Engineer: The target is the MaoC domain protein dehydratase from Thermotogota.
Target sequence: MKYEEIKINQAYETDKKITANMVESFAEITGDKNPIHLDEEFASHTLFKKRIVHGMLSVSIISSILGMEFPGPGTIYMKQEVKFLKPIYIDEKITVKITVKDKIEEKFRLVLATQIIKEDGSLGIDGEALVLFKS
Starting nanobody, numbered straight along the chain: QVQLQESGGGLVEAGGSLRLSCLGSGLDLSILFMGWFRQAPGKEREFVASISSSGSETNYADSVKGRFTISRDNAKNTVYLQMSSLKPEDTAVYYCAGYDVAGNFVWGQGTQVTVSS

This is the structural model for those sequences.
Amino acid sequence: MKYEEIKINQAYETDKKITANMVESFAEITGDKNPIHLDEEFASHTLFKKRIVHGMLSVSIISSILGMEFPGPGTIYMKQEVKFLKPIYIDEKITVKITVKDKIEEKFRLVLATQIIKEDGSLGIDGEALVLFKS
Amino acid sequence: QVQLQESGGGLVEAGGSLRLSCLGSGLDLSILFMGWFRQAPGKEREFVASISSSGSETNYADSVKGRFTISRDNAKNTVYLQMSSLKPEDTAVYYCAGYDVAGNFVWGQGTQVTVSS
Repeated sequence: MKYEEIKINQAYETDKKITANMVESFAEITGDKNPIHLDEEFASHTLFKKRIVHGMLSVSIISSILGMEFPGPGTIYMKQEVKFLKPIYIDEKITVKITVKDKIEEKFRLVLATQIIKEDGSLGIDGEALVLFKS
Repeated sequence: QVQLQESGGGLVEAGGSLRLSCLGSGLDLSILFMGWFRQAPGKEREFVASISSSGSETNYADSVKGRFTISRDNAKNTVYLQMSSLKPEDTAVYYCAGYDVAGNFVWGQGTQVTVSS
């Protein structure tokens, strides 16, 4: 894909699922072992009723899509703003949506809306990335 | 330094009432889900009640339903636990806790509630 082919308001969507094994691995690698992610009995007593995915693990899925899928290889990640709006549950089908908000053509940059939509259609994560993409 | 400060514990006779308070000190509670947990001597910490950041949703342990009420006053940065019809089995250290949708959790230092028969 070439930078010139990308259009403002172009959207890319893909379905993902964050598994228990991914949560456990993320906790081990990062040291974020908060029991709300790892202890089903503990989590069952919160208003979430079950374990939730680390907010930053969900954001890491956005990073993977930018680098591997859309815009894809050659993408340089400059900034990311994130709002955590709702919990993401283990094994919940989520939709990651990347929308081109703006292009800074003289610098080969893209301003991207980066969203995670929960299985029920509500917004779990809302954010914005600034990337360099020189194809 | 203490981010959650519980108060209102003490000694009370069975059938009596107490109101616990949890003040956010340097911590904005309005963006957090809040809860009360308790730990009796020799037992694990157990859930008592929780309340959503807006106050619109609550949950209670079966052992306290109908007797305890959790509430919040975001203007005062405070969460409450109104306890009535107290029983000796309610004797414990009561902990305030705050948590968010990303999985962060903060605990208070606890306040002792002792219910005599």
Every structure and every change in binding discussed here is a computed prediction, not a measurement, and whether any of these designs really binds is unknown.

Engineer: Take V to F at position 101, in CDR3. How does that mutant compare with the starting design, our first reference?

Analyst: It is predicted to bind worse, so the starting design stays the reference. There, V101 lies against the target's F48, F84, L85, K86 and P87. With F in its place, the model gives no trustworthy placement, so no new contacts can be read. A likely reason is size: the F ring is much bulkier than V, and this site may lack room for it.

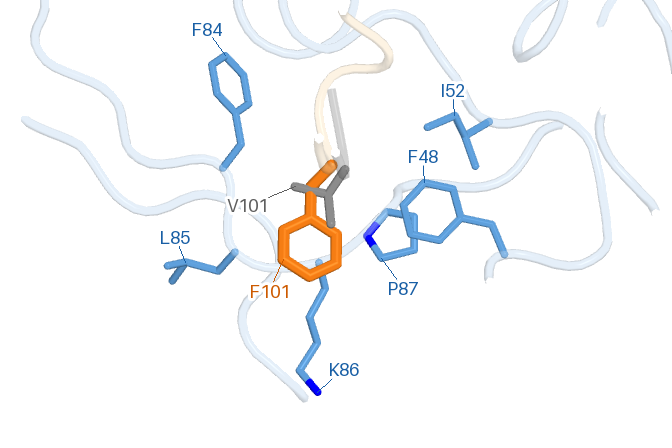
V to F at position 101, with the old side chain in gray, the new one in orange and the target's F48, I52, F84, L85, K86 and P87 in blue. In every panel, a dashed line is a polar contact in that particular model; the text counts only contacts that most of the models share.

Engineer: Now F to M at position 33, in CDR1.

Analyst: Predicted affinity rises by a large margin, and M33 is carried forward in the new reference. Both side chains pack against the target's L47 and F48, so the direct contacts are the same. The differences lie elsewhere. The binder's F37 now reaches F42, F105 adds N34, and the backbone H-bond of G103 moves from N34 to H37. Y99 gives up its packing on T46 and its side-chain H-bond to the backbone of L47. Perhaps M, being flexible and unbranched, keeps the greasy contact while letting the neighboring loops settle differently.

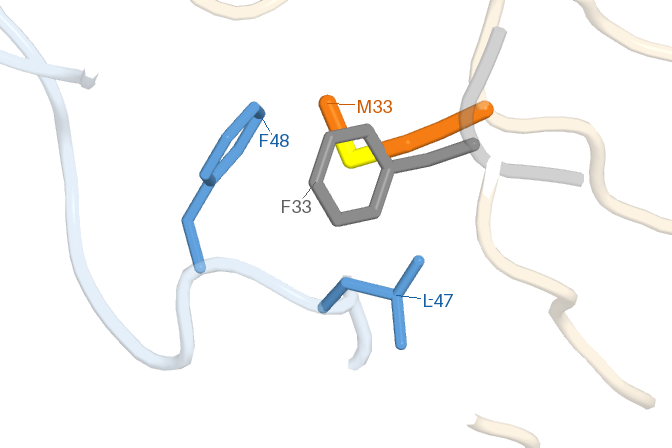
F to M at position 33, beside the target's L47 and F48.

Engineer: What does D to F at position 100, in CDR3, do to that reference?

Analyst: This mutant scores below it in predicted affinity, and the reference is unchanged. D100 only grazes the target's F48 and I52; F100 grazes the same two and F84 as well. Y99 even regains its packing on T46 and its side-chain H-bond to the backbone of L47. On contacts alone the mutant should look no poorer, so they don't explain the drop.

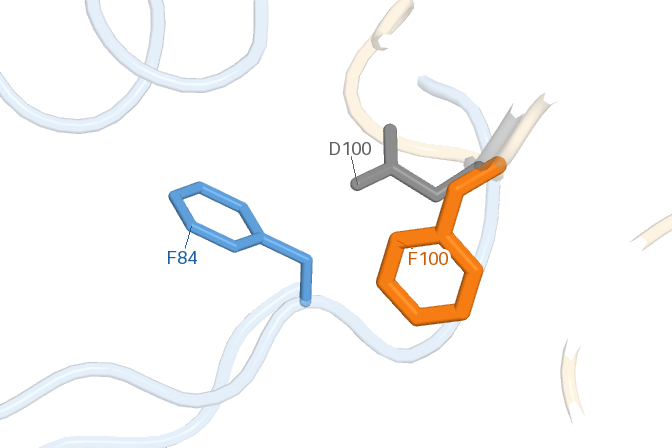
D to F at position 100, with the target's F84.

Engineer: Next, two substitutions together: N to T at position 59, in CDR2, and F to G at position 105, in CDR3.

Analyst: The pair is predicted to bind far worse, and neither is kept. In the reference, F105 packs on the target's N34, I36 and F42, while N59 lightly touches H45, T46, L47 and K49. G105 makes no lasting contact, and T59 keeps only a light touch on K49. The whole binder shifts: A102 loses its backbone pairing with G55, F47 leaves H45, and F37 trades F42 for H45, T46 and L47. G has no side chain to replace the lost ring, which probably hurts, but the two changes can't be separated.

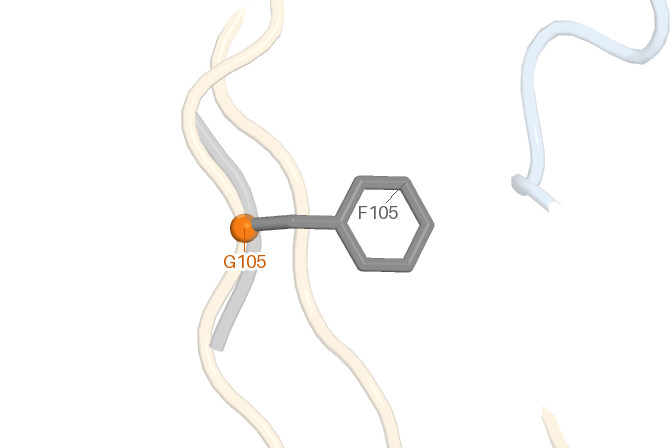
F to G at position 105, with the old binder laid onto the new pose and no target residue close enough to be drawn.

Engineer: And S to L at position 50, in CDR2, with A to N at 102 and F to H at 105, both in CDR3?

Analyst: Predicted affinity falls steeply, and the reference holds. Before the change, S50 just brushes the target's L47, A102 pairs backbone to backbone with G55 and packs on F84, and F105 covers N34, I36 and F42. The mutant's placement is too uncertain to show what replaces them. N and H are both more polar than the residues they displace, which may suit these greasy contacts poorly. Blame can't be assigned among the three.

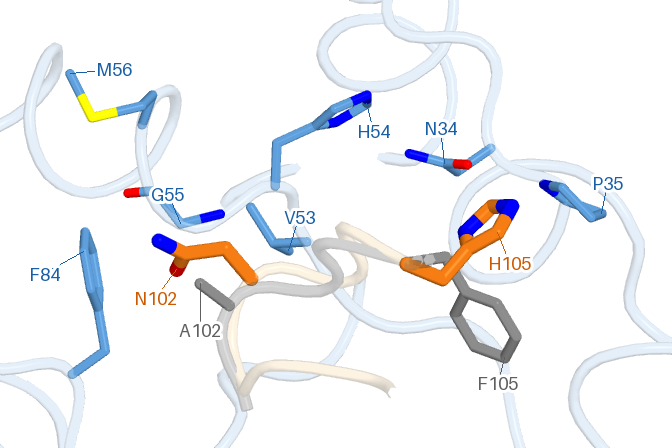
A to N at position 102 and F to H at position 105, laid onto the earlier design's pose, with the target's N34, P35, V53, H54, G55, M56 and F84.

Engineer: Back to position 101, this time V to L.

Analyst: Far worse again in predicted binding, so V101 stays. In the current reference it packs on the target's F84, L85, K86 and P87. L is just as greasy and only slightly larger, yet the model can't settle on a pose for it. Since F also lost out here, the site seems sensitive to size and shape as well as to greasiness.

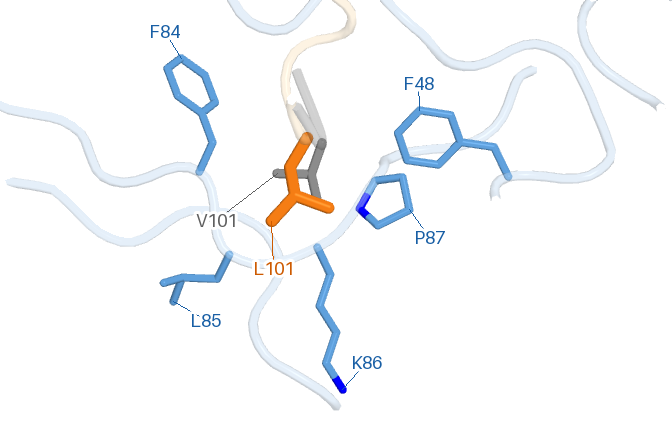
V to L at position 101, with the target's F48, F84, L85, K86 and P87.

Engineer: How about Y to I at position 99 together with D to F at 100, side by side in CDR3?

Analyst: This mutant scores far below the reference in predicted affinity, and both substitutions are dropped. Y99 had been packing on the target's F48, with D100 barely reaching F48 and I52. No dependable pose comes back, so the new contacts are unknown. I gives up the aromatic ring that met F48, which may matter, though F100 was already unfavorable on its own.

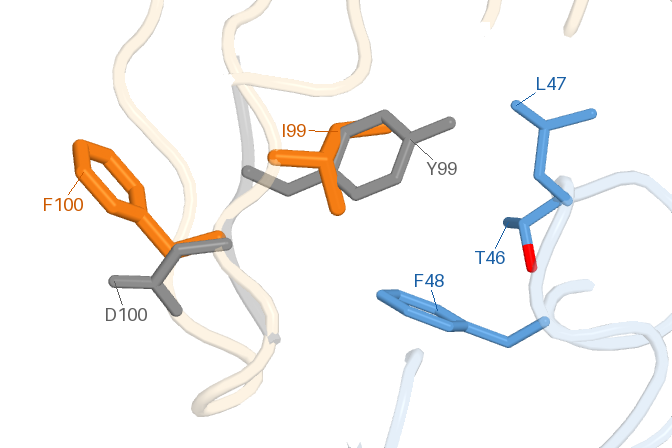
Y to I at position 99 and D to F at position 100, near the target's T46, L47 and F48.

Engineer: Three at once: E to L at position 57, in CDR2, plus Y to F at 99 and F to L at 105, in CDR3.

Analyst: The triple mutant is predicted to bind much worse, leaving the reference in place. E57 packs on the target's L47, Y99 on F48, and F105 on N34, I36 and F42. The model offers no reliable view of their replacements. All three new side chains are greasy, so greasiness by itself evidently isn't enough. Which substitution does the damage remains open.

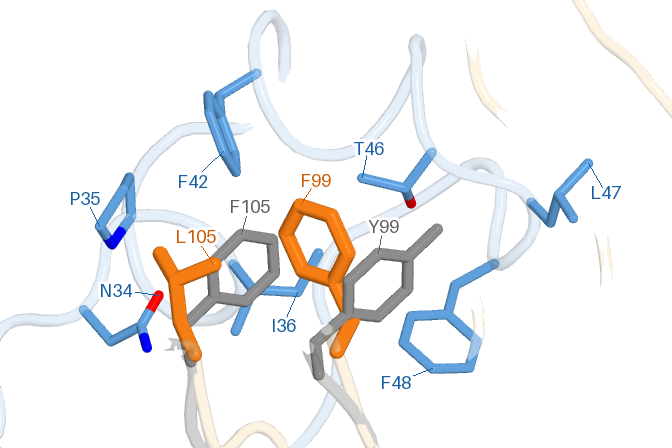
F to L at position 105 and Y to F at position 99, with the target's N34, P35, I36, F42, T46, L47 and F48.

Engineer: Then S to D at position 56, in CDR2, with F to L at 105.

Analyst: Predicted affinity drops sharply here too, and nothing is carried forward. S56 has no lasting contact with the target, whereas F105 packs on N34, I36 and F42. The pose is again unresolved. Swapping F for the smaller L may give up some of that aromatic contact, but D56 changes at the same time, so the cause stays uncertain.

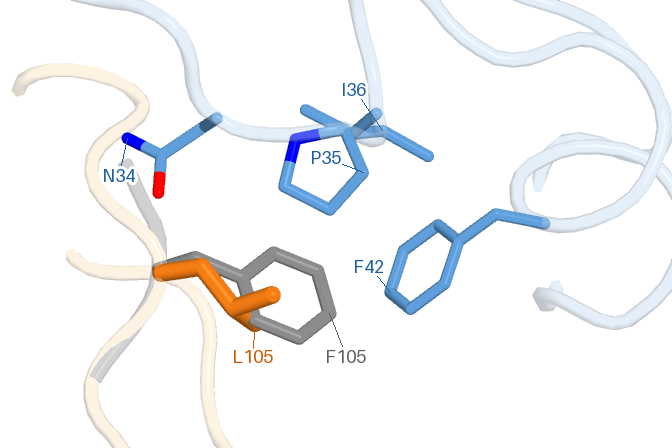
F to L at position 105, laid onto the earlier design's pose, with the target's N34, P35, I36 and F42.

Engineer: Let's go back to I99 and F100, now adding S to F at position 50.

Analyst: This one is predicted to bind better than the reference, and all three substitutions are carried forward. S50 merely brushed the target's L47; F50 packs on H45 and T46. I99 moves from F48 to F42, and F100 now packs on F84. M33 adds T46, the backbone H-bond of G103 returns from H37 to N34, and F105 lets go of I36. The I99 and F100 pair did far worse without F50, so F50 makes the difference in that company. Its large aromatic ring probably supplies contact that the small, polar S could not.

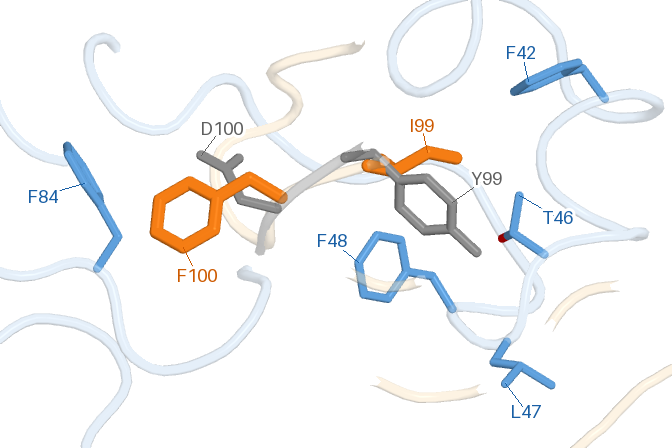
Y to I at position 99 and D to F at position 100, with the target's F42, T46, L47, F48 and F84.

Engineer: What if three positions return to their starting residues: M to F at 33, F to S at 50 and F to D at 100, keeping I99?

Analyst: The result scores far below the new reference in predicted affinity, so M33, F50 and F100 all stay. They pack on the target's T46, L47 and F48, on H45 and T46, and on F84, respectively. The mutant has no pose firm enough to read. S and D are both polar where the reference is aromatic, a plausible loss, though the three reversals can't be told apart.

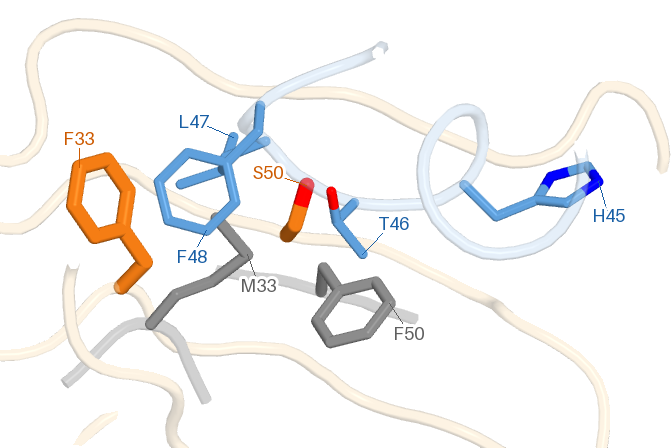
M to F at position 33 and F to S at position 50, with the target's H45, T46, L47 and F48.

Engineer: Position 101 once more, V to D.

Analyst: It is predicted to bind far worse, and V101 remains. In this reference V101 packs on the target's F48, F84, K86 and P87; the D mutant gives no settled pose. D is close to V in size but charged, so burying it against largely greasy neighbors is probably costly.

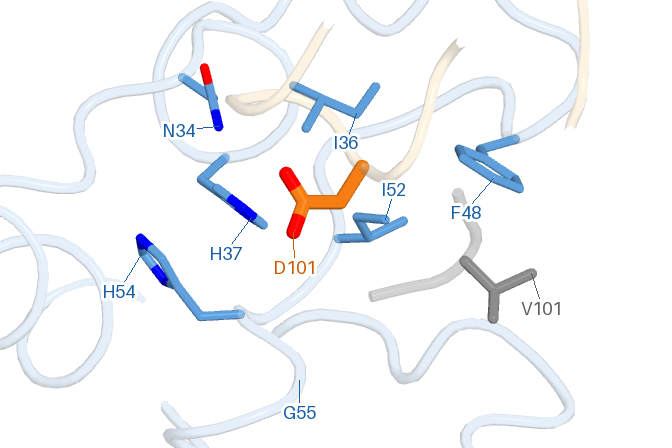
V to D at position 101, laid onto the earlier design's pose, with the target's N34, I36, H37, F48, I52, H54 and G55.

Engineer: And F to S at 50, F to S at 100 and G to S at 103, the last two in CDR3?

Analyst: Predicted affinity falls heavily, and the reference stands. It has F50 on the target's H45 and T46, F100 on F84, and a backbone H-bond from G103 to N34. What the mutant does instead can't be read with any certainty. Losing two aromatic rings at once likely strips away greasy contact; whether S103 adds to the harm is unknown.

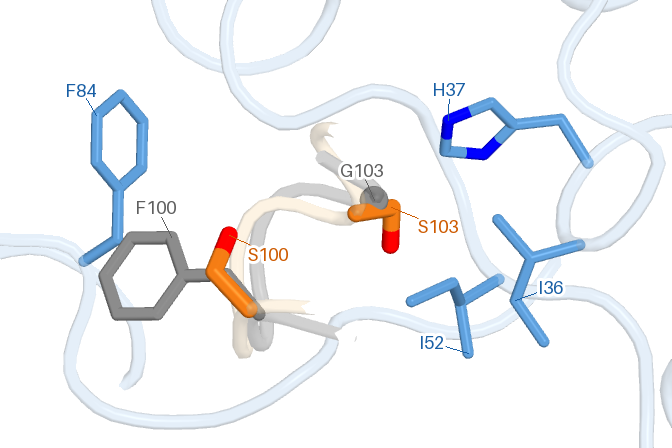
G to S at position 103 and F to S at position 100, with the target's I36, H37, I52 and F84.

Engineer: A single substitution now, A to Y at position 102, in CDR3.

Analyst: Much worse in predicted binding, so A102 is retained. A102 pairs backbone to backbone with the target's G55 and packs on F84. With Y there, the model finds no stable answer. Y is far larger than A, and the close backbone pairing may leave no space for it.

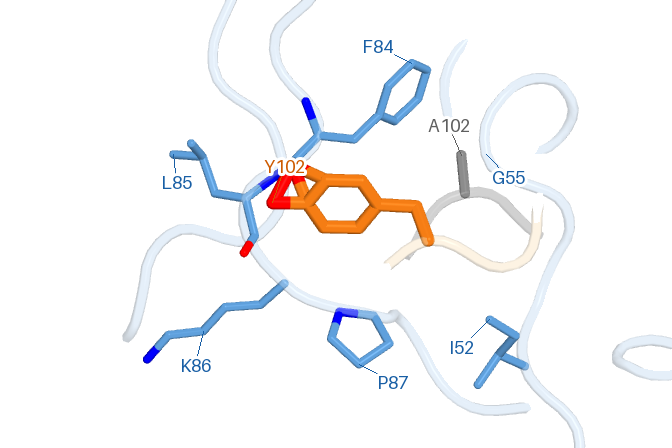
A to Y at position 102, with the target's I52, G55, F84, L85, K86 and P87.

Engineer: Consider F to S at 50, F to D at 100 and V to F at 101 together.

Analyst: That mutant also scores far below the reference in predicted affinity, and none of it is kept. The contacts at stake are F50 on the target's H45 and T46, F100 on F84, and V101 on F48, F84, K86 and P87. Their replacements have no trustworthy pose. F101 was unfavorable alone in the starting design, so its bulk may contribute here, but the split among the three is unknown.

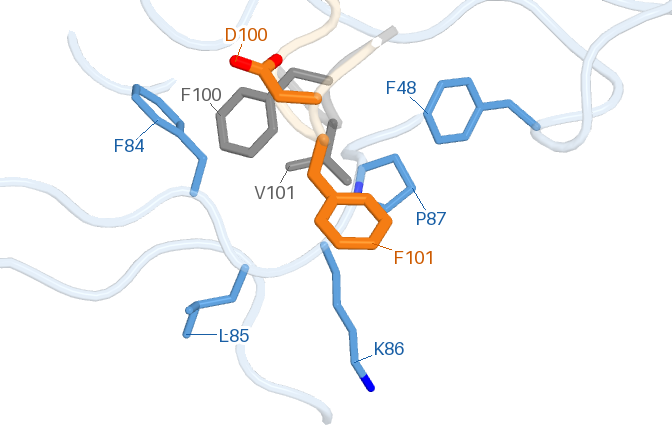
V to F at position 101 and F to D at position 100, with the target's F48, F84, L85, K86 and P87.

Engineer: S to D at position 53, in CDR2, with F to L at 105?

Analyst: Predicted affinity rises, and both substitutions enter the reference. Neither S53 nor D53 holds a lasting contact with the target. F105 packs on N34 and F42; L105 packs on P35 and F42. L remains greasy, which may be why it can keep F42. L105 was part of two far weaker mutants before F50, I99 and F100 were in place, so its value may depend on its surroundings, and D53 can't be ruled out as the source of the gain.

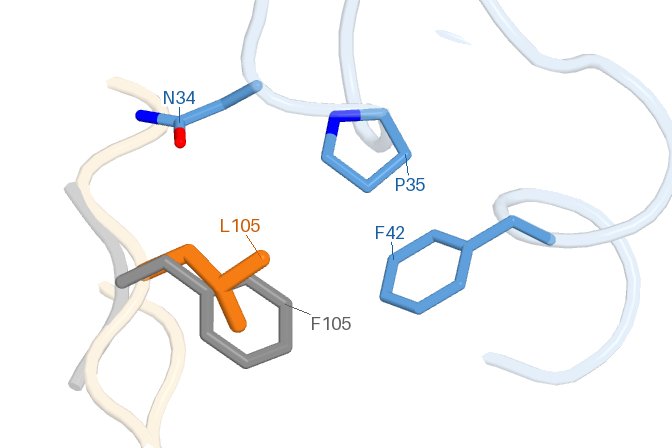
F to L at position 105, with the target's N34, P35 and F42.

Engineer: Which design stands best overall?

Analyst: That last reference, which is predicted to bind far better than the starting design. It carries M33, F50, D53, I99, F100 and L105.
Best design: QVQLQESGGGLVEAGGSLRLSCLGSGLDLSILMMGWFRQAPGKEREFVAFISDSGSETNYADSVKGRFTISRDNAKNTVYLQMSSLKPEDTAVYYCAGIFVAGNLVWGQGTQVTVSS

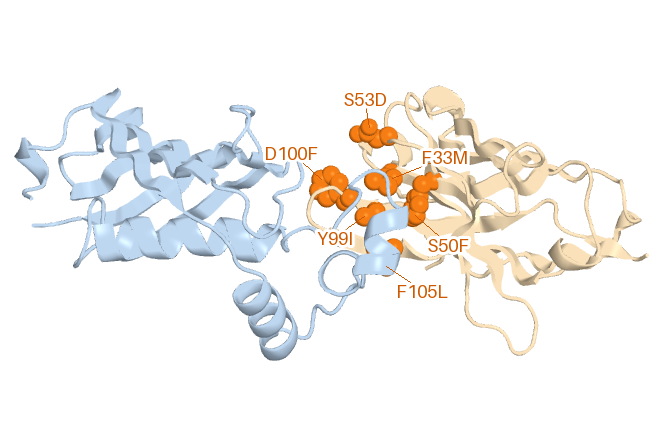
The whole complex, with the target in pale blue, the binder in pale orange and the side chains that differ from the start as orange spheres.

Engineer: So what does this target want from a binder?

Analyst: The predictions favor a mostly greasy surface with a closely fitted CDR3. The firmest lesson is V101, against the target's F48, F84, L85, K86 and P87: F, L and D each did worse there alone, so keep it small, greasy and uncharged. A102 should stay small beside G55 and F84, since Y alone was strongly unfavorable. G103 contributes a backbone H-bond to N34 and is best left as it is, though S was tried only in company.

At position 33, M is favored over F against T46, L47 and F48. Position 50 favors a large aromatic side chain over H45, T46 and L47, and F50 is what makes I99, on F42, and F100, on F84, worthwhile as a set. F100 without F50 is best avoided.

Position 105 needs a greasy side chain that reaches F42. L is favored in the final setting, while G and H appeared only in poor combinations. In CDR2, E57 forms a salt bridge with K49 and packs on L47, and the side chain of N59 makes an H-bond to the backbone of H45. Both are sensible to keep, though their replacements were never tested alone. The framework residues F37 and W107, on F42, and F47, on H45, complete the predicted interface, but no substitution probed them.